# Fitting a nanobody to a helix-and-loop site

A surface that mixes oily side chains with polar and charged ones poses a chemical problem. Covering the oily groups is favorable, but any polar group buried alongside them loses its water and needs a new partner. The target here, a transcriptional regulator from Enterobacteriaceae, offers such a surface where helices meet a loop. Nothing was tested at the bench: all structures and effects on binding are computed.

Target sequence: MSKEKLKQVIAEKRRMTIGQITDLLISGDLRRELGMDKTEFAELVSAMRATIRRIEGFESTPRMGLIFKTASTLRISIQFPECGN

Starting nanobody: EVQLVESGGGLVQPGGSLTLSCAASGFTVSGTALAWYRQAPGKKRELVAYILSSGSTDYMKSVKGRFTISRDNAKNSVYLQMNSLRAEDTAVYYCAANGISTGRIYWGQGTLVTVSS

Computed backbone of the complex, before any changes:
Amino acid sequence: MSKEKLKQVIAEKRRMTIGQITDLLISGDLRRELGMDKTEFAELVSAMRATIRRIEGFESTPRMGLIFKTASTLRISIQFPECGN
Amino acid sequence: EVQLVESGGGLVQPGGSLTLSCAASGFTVSGTALAWYRQAPGKKRELVAYILSSGSTDYMKSVKGRFTISRDNAKNSVYLQMNSLRAEDTAVYYCAANGISTGRIYWGQGTLVTVSS
């Protein structure tokens, strides 16, 4: 996802798939777009800084609890694939 | 069972090129983020490059412009094209997969790259 699209999605109170949220957590692009370092973002989503560091270092996978907390905190609607595909 | 198998490591002269391959089995890579790490003797393991499920990539500063990570979802594989190799690139290179459904990072066993005259 380009940085221009990310800014637009955040501004528009967005719909994202779990994969898109996961990608943004791994890249660190979400926290940087919000202007936050790892400590600040960890506090925002009720995680430890070490958790954010490990995810961005590709040492840990974002768990569903973190994904949902990130989405709820930032008012991101989680979009699921339509049934029947 | 989940497996990642690296290949393509070897001995190469400075300025040379190598392509590393990683074949995954036991899961589908299309929905995962994939990465290459390396560990040189006496150093911490470091992230070299990753490629997201979307296809977006990023690289550590010292390899940007020289290394290219790519994925082939149809072959369930990730690659690292390494060009303009330097002695500092000598390390064991590891493939890693980040799967949301399992909550785990899966690791390969590594392939040795030696850059020497």
């Amino acid at each position: 996802m380009s940085k221009e699209k990310l800014k637009q999605v955040i501004a528009e109170k967005r719909r994202m798939t779990i994969g898109q949220i996961t990608d943004l957590l791994i890249s660190g692009d979400l926290r940087r777009e919000l202007g936050m370092d790892k400590t600040e973002f960890a506090e925002l989503v009720s995680a430890m800084r070490a958790t954010i560091r490990r995810i961005e270092g590709f040492e840990s996978t974002p768990r569903m609890g973190l994904i949902f907390k990130t989405a709820s905190t930032l008012r991101i609607s989680i979009q699921f694939p339509e049934c029947g595909n | 069972e989940v497996q990642l198998v690296e290949s393509g490591g070897g001995l190469v002269q400075p300025g040379g090129s190598l392509t590393l391959s990683c074949a995954a089995s036991g899961f589908t890579v299309s929905g995962t983020a994939l990465a290459w790490y390396r560990q040189a003797p006496g150093k911490k393991r470091e992230l070299v490059a990753y490629i997201l499920s979307s296809g977006s990539t990023d690289y550590m500063k010292s390899v940007k412009g020289r290394f290219t990570i790519s994925r082939d979802n149809a072959k369930n594989s990730v690659y690292l094209q390494m060009n303009s190799l330097r002695a500092e690139d000598t390390a064991v290179y590891y493939c890693a997969a980040n799967g949301i459904s399992t909550g785990r990072i899966y690791w390969g066993q590594g392939t040795l790259v030696t850059v020497s005259s």

Numbering is sequential along each chain and follows no antibody scheme. Each step makes substitutions in the binding loops (CDR1, CDR2 and CDR3) of the best design so far.

## Step 1: N98V

What happens when the binder's polar N98, in CDR3, becomes a small, branched valine? Predicted binding stays about the same. Neither the starting design nor the variant can be placed reliably on the target, so there are no contacts to compare. The starting design is kept.

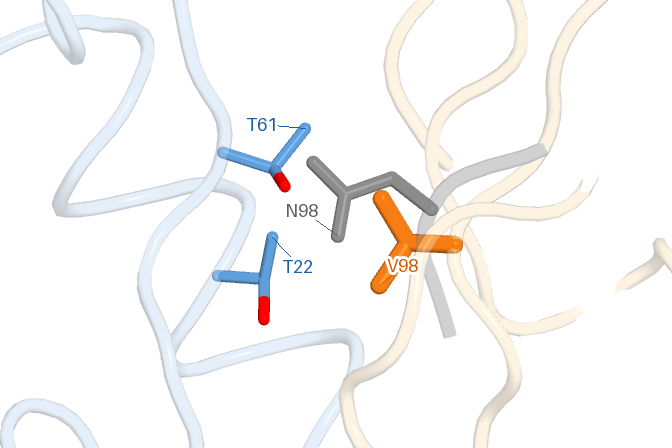
N98V near target T22 and T61, with the old binder laid onto the new pose, the old side chain gray, the new one orange and target residues blue. Here and below, any dashes link polar atoms that lie close in one sampled model; the description keeps to bonds found in a majority of the models.

## Step 2: Y50E and I100L

How does the binder fare with glutamate for Y50 in CDR2 and leucine for I100 in CDR3? The calculation disfavors the pair. An aromatic ring gives way to a negative charge and a nonpolar side chain changes shape, but the pose remains uncertain and offers no explanation.

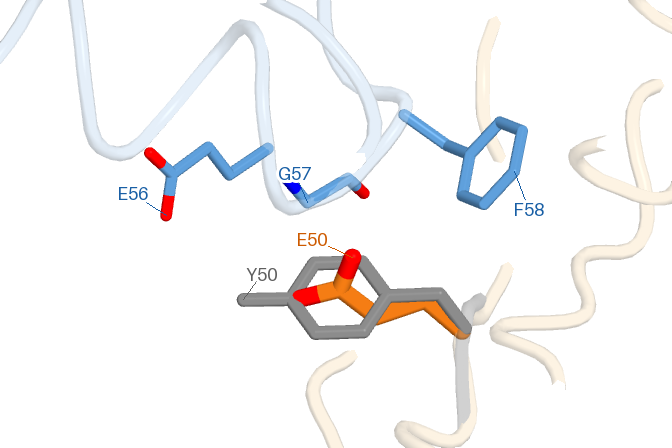
Y50E near target E56, G57 and F58, with the old binder laid onto the new pose.

## Step 3: A33S and N98S

What do serines do in place of A33 in CDR1 and N98 in CDR3? They are predicted to diminish binding relative to the start. Small hydroxyl side chains offer little oily surface to bury, though without a dependable pose this is only a guess at the cause.

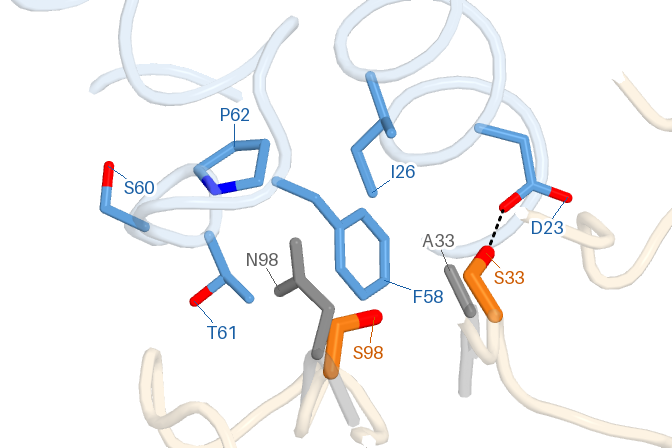
A33S and N98S with target D23, I26, F58 and S60 to P62.

## Step 4: S54I and I100V

What if S54 in CDR2 becomes isoleucine while I100 shortens to valine? This combination is disfavored by the calculation. One loop gains nonpolar bulk and the other loses some, but no trustworthy contacts show which matters.

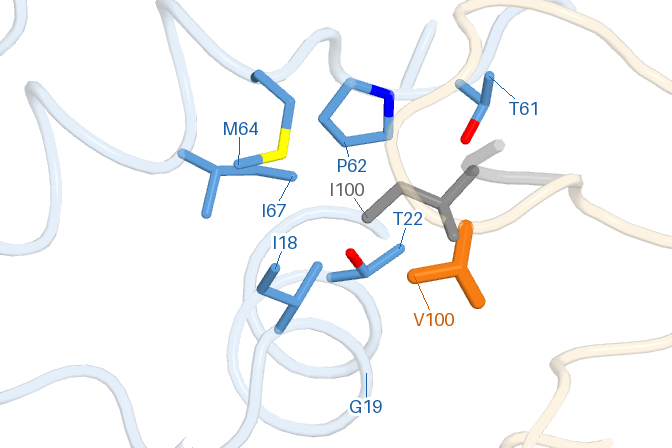
I100V among target residues including I18, T22, P62 and M64.

## Step 5: A33L and L34F

How does CDR1 take to larger side chains, with leucine at 33 and phenylalanine at 34? Predicted binding diminishes, and the starting design remains the best so far. Crowding is conceivable, but the binder's placement is still too uncertain to tell.

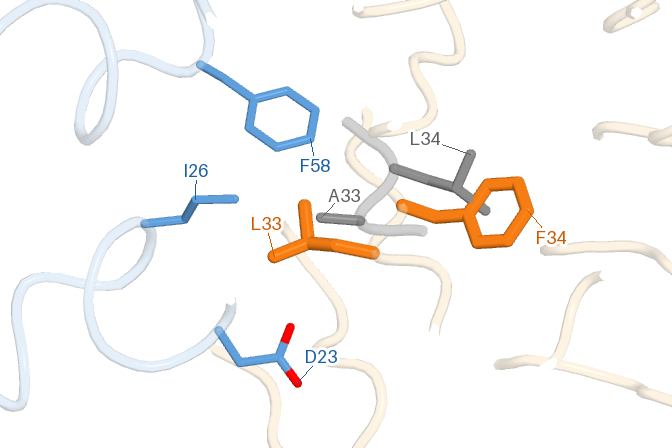
A33L and L34F with target D23, I26 and F58.

## Step 6: N98M

What does methionine do in place of N98? It is predicted to boost binding, and N98M is carried forward. The binder now has a well-defined pose, in which M98 rests against target I26, on a helix, and F58, T61 and P62, in the loop.

Methionine is long, flexible and nonpolar, which probably lets it span this largely oily patch. Valine made no appreciable difference here, suggesting that reach matters as well as hydrophobicity.

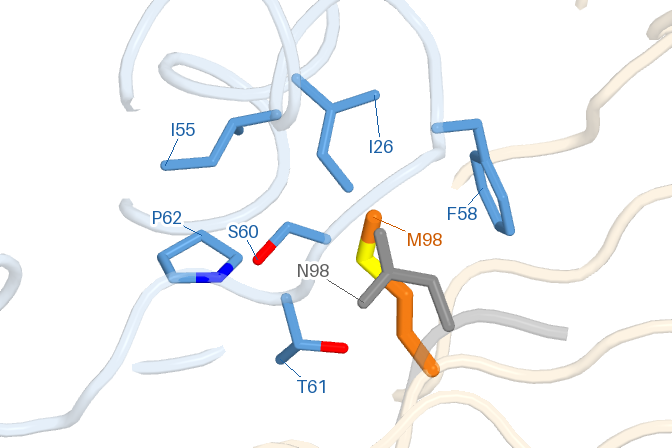
N98M with target I26, I55, F58 and S60 to P62.

## Step 7: S53L and R104S

What follows from leucine for S53 in CDR2 and serine for R104 in CDR3? The calculation disfavors them against the N98M design, and the pose becomes uncertain again.

Beforehand, binder S53 hydrogen-bonds to target D23 through both backbone and side chain, while the backbone of binder R104 bonds to target T61. Leucine has no hydroxyl to offer the aspartate, a plausible cost, although R104S may also contribute.

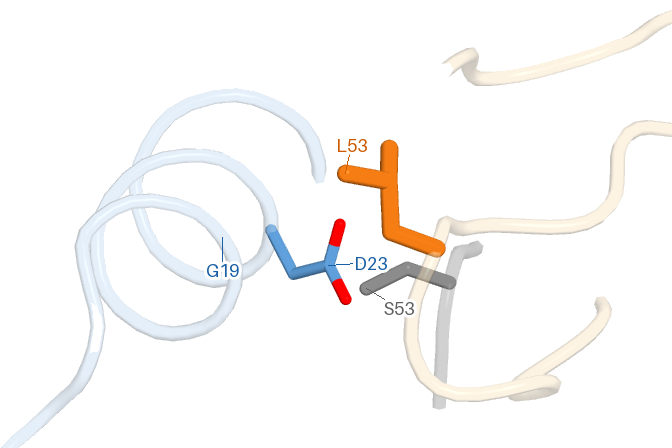
S53L with target G19 and D23.

## Step 8: G103D and R104P

How do aspartate for G103 and proline for R104 affect CDR3? Together they are predicted to diminish binding. The backbone hydrogen bond to target T61 moves from binder position 104 to 103, which previously only brushed that threonine, and P104 is left with a glancing contact.

Proline lacks a backbone NH, and both substitutions restrict the backbone, so the loop may fit less comfortably despite the replacement bond.

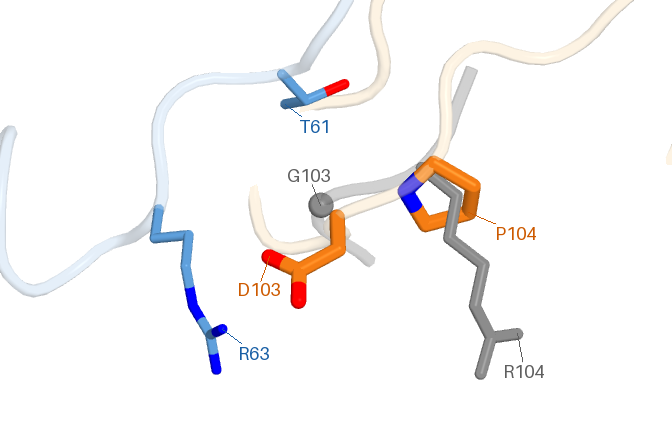
G103D and R104P with target T61 and R63.

## Step 9: L52Y and I100Q

What if L52 in CDR2 becomes tyrosine and I100 becomes glutamine? Predicted binding falls sharply, and no reliable pose remains.

In the best design so far, binder L52 lies against target D23 and I26, and binder I100 against target I18 and T22. A bulky ring and a polar amide may both suit this helix face less well than the aliphatic side chains they replace, but their effects cannot be separated.

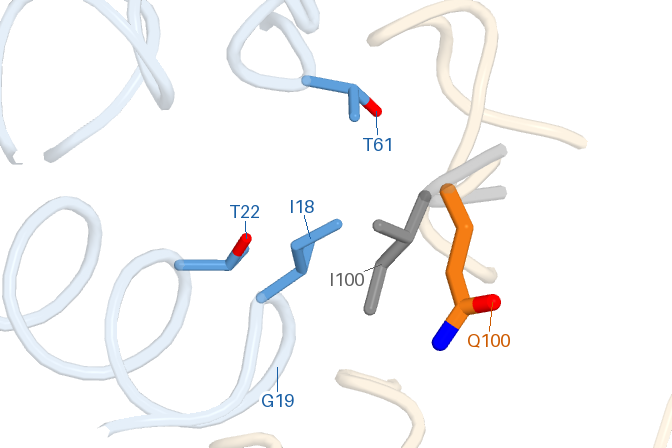
I100Q near target I18, G19, T22 and T61, with the variant laid onto the earlier design's pose.

## Step 10: M98F and I100S

How does CDR3 fare with phenylalanine at 98 and serine at 100? The pair is disfavored by the calculation. F98 keeps methionine's contacts with target I26, F58 and T61 but loses P62. S100 only grazes target I18 and T22, where isoleucine sat snugly, along with M64 and I67.

Binder A33, A35 and Y37 also lose their packing against target F58. The rigid new ring may disturb the fit around F58, while serine probably covers too little of the helix.

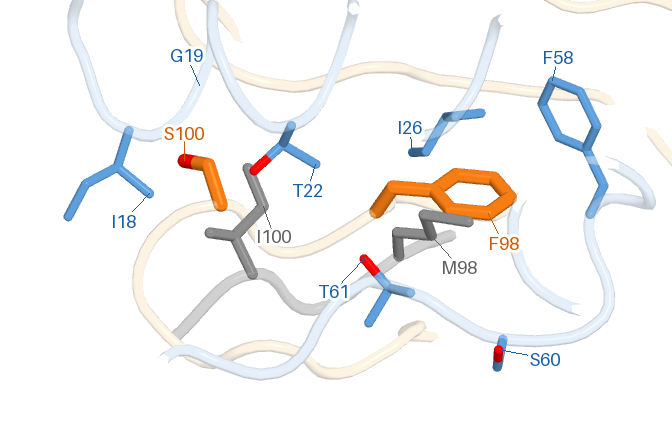
M98F and I100S among target residues including I18, T22, I26, F58 and T61.

## Step 11: G31A and R104A

What do alanines do in place of G31 in CDR1 and R104? They are strongly disfavored by the calculation, and the binder can no longer be placed with confidence.

Binder G31 had only slight contact with target G19, and R104 bonded to target T61 through its backbone, as alanine also could. These contacts do not explain so large a loss.

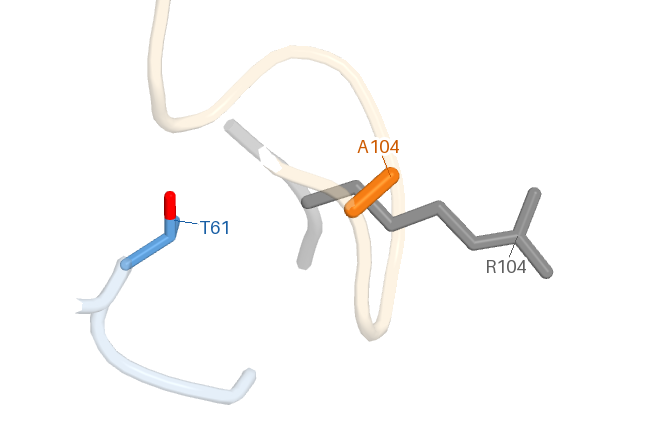
R104A near target T61, with the variant laid onto the earlier design's pose.

## Step 12: S54G and G99I

What happens when S54 in CDR2 becomes glycine and G99 in CDR3 becomes isoleucine? The pair is predicted to boost binding greatly, and both substitutions join N98M in the best design so far.

G54 keeps the backbone hydrogen bond to target D23, and I99, like the glycine before it, only skims target T61. Nearby, binder S53 gains a hydrogen bond to the backbone of target G19, while binder R104 loses its bond to T61. Glycine may let CDR2 settle against the helix, and isoleucine may stiffen CDR3, but neither can be credited alone.

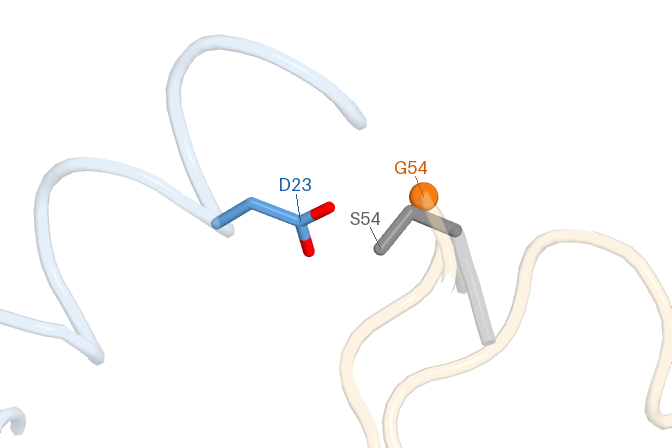
S54G with target D23.

## Step 13: I100V and G103D

How does this design respond to valine at 100 and aspartate at 103? The calculation disfavors the change. Where G103 hardly met target T61, D103 hydrogen-bonds to it and also lies against target R63 in a salt bridge.

However, I100's close fit with target I18 and T22 gives way to valine's faint contacts with T22, P62, M64 and I67. Lost packing could offset the polar gains, or the aspartate could carry its own cost.

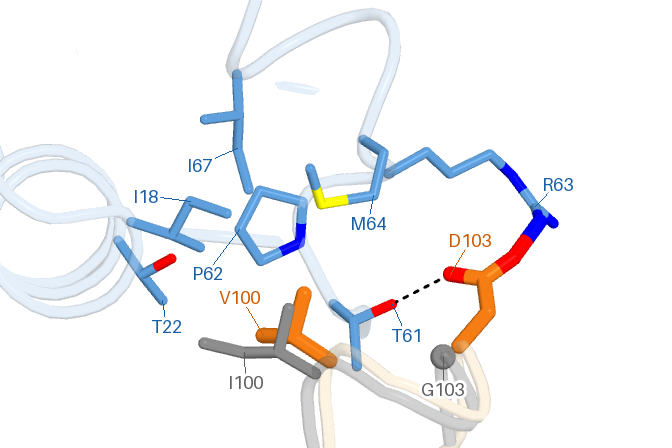
I100V and G103D among target residues including I18, T22, T61 and R63.

## Step 14: G103D

What does G103D do by itself? It is predicted to diminish binding, even though D103 again forms the hydrogen bond to target T61 and the salt bridge with R63 that glycine lacks. Binder I100 meanwhile leaves target I18 and meets T61 and P62.

Stripping water from a carboxylate and giving up glycine's backbone freedom may cost more than the new bonds repay.

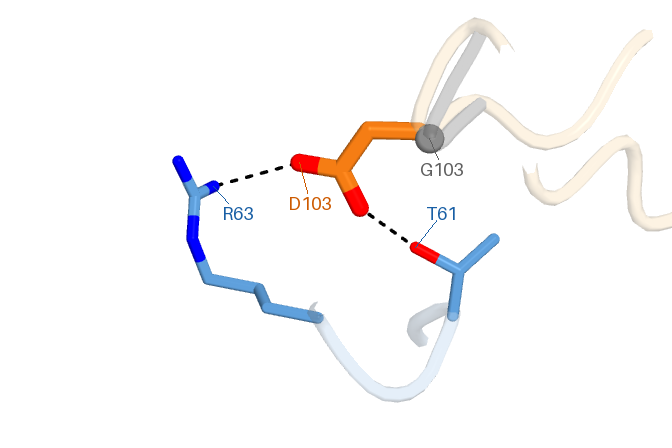
G103D with target T61 and R63.

## Step 15: M98P

What if M98 becomes proline? The calculation disfavors it heavily. Methionine nestles against target I26, F58 and T61, whereas the variant has no dependable pose. Proline's short ring probably cannot reach across that patch, and it may also distort the base of CDR3.

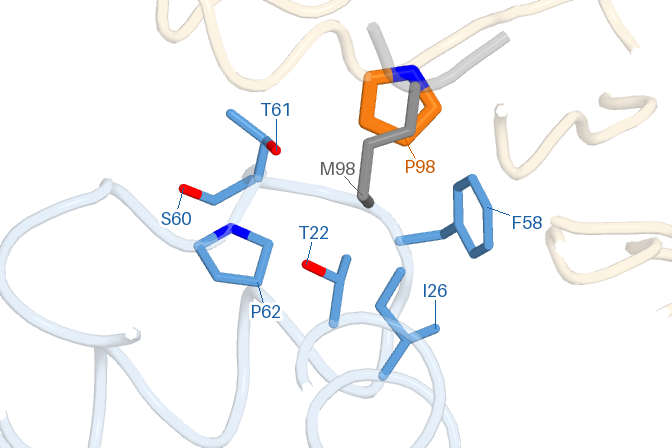
M98P with target T22, I26, F58 and S60 to P62.

## Step 16: A33P and R104Y

What comes of proline for A33 in CDR1 and tyrosine for R104 in CDR3? The calculation favors the pair, and both are carried forward. A33 lay against target F58, and P33 keeps that contact while also reaching I26. Y104, like the arginine it replaces, has only a light touch on target T61.

The visible gain is at 33, where a compact nonpolar ring may fill spare room, but a contribution from Y104 cannot be excluded.

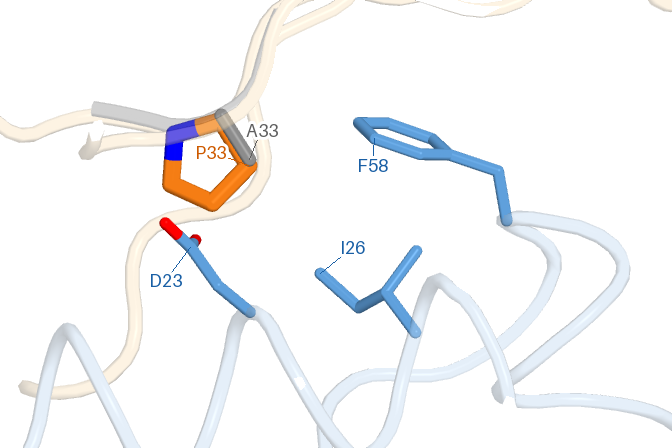
A33P with target D23, I26 and F58.

## Step 17: I100Y and G103L

How does CDR3 fare with tyrosine at 100 and leucine at 103? Predicted binding drops steeply. In the best design so far, I100 sits against target T22 and P62, whereas Y100 meets I18 instead. L103 makes a backbone hydrogen bond to target T61, where glycine only brushed T61 and R63.

The added bulk may keep CDR3 from seating between helix and loop, though either substitution could be responsible.

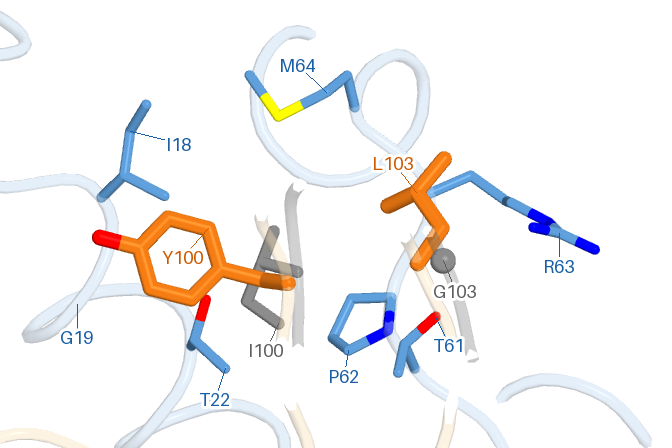
I100Y and G103L among target residues including I18, T22, T61, P62 and R63.

## The resulting design

The best design overall carries A33P, S54G, N98M, G99I and R104Y. It is predicted to bind far better than the start, with a confidently modelled interface.

Final sequence: EVQLVESGGGLVQPGGSLTLSCAASGFTVSGTPLAWYRQAPGKKRELVAYILSGGSTDYMKSVKGRFTISRDNAKNSVYLQMNSLRAEDTAVYYCAAMIISTGYIYWGQGTLVTVSS

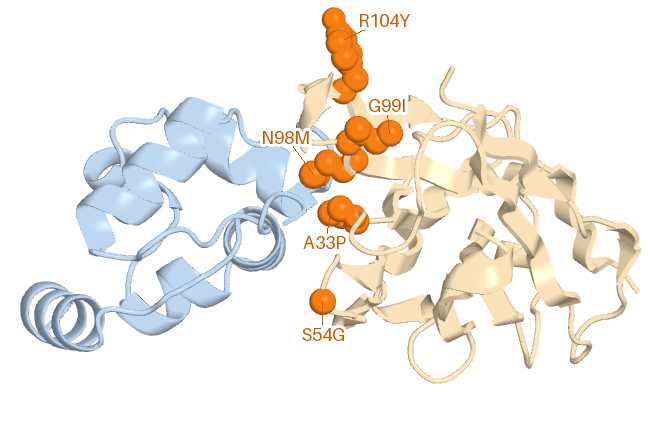
The whole final complex, with the target pale blue, the binder pale orange and side chains that differ from the start as orange spheres.

## What this target wants from a binder

The predictions favor a nonpolar cradle around target F58, built from binder P33, A35, Y50, M98 and I105 and the framework residues Y37 and L47. Y37 also hydrogen-bonds to the backbone of target G57 and F58, while P33, Y50, L52 and M98 cover target I26. The clearest preference is for a long, flexible, nonpolar side chain at 98. A compact one appears to suit 33.

Around target D23, the predictions favor hydrogen-bond donors on small CDR2 residues: the hydroxyl and backbone of S53 and the backbone of G54. In CDR3 they favor keeping isoleucine at 100, against target T22 and P62, although every alternative there came with a second substitution. I99 and Y104 belong to favored pairs but make little direct contact.

The calculation argues most directly against proline at 98 and aspartate at 103, despite the latter's salt bridge, and glycine remains the preferred residue at 103. With less certainty, because they came in pairs, it also argues against added bulk at 52 or 53, a negative charge at 50, and polar or aromatic side chains at 100.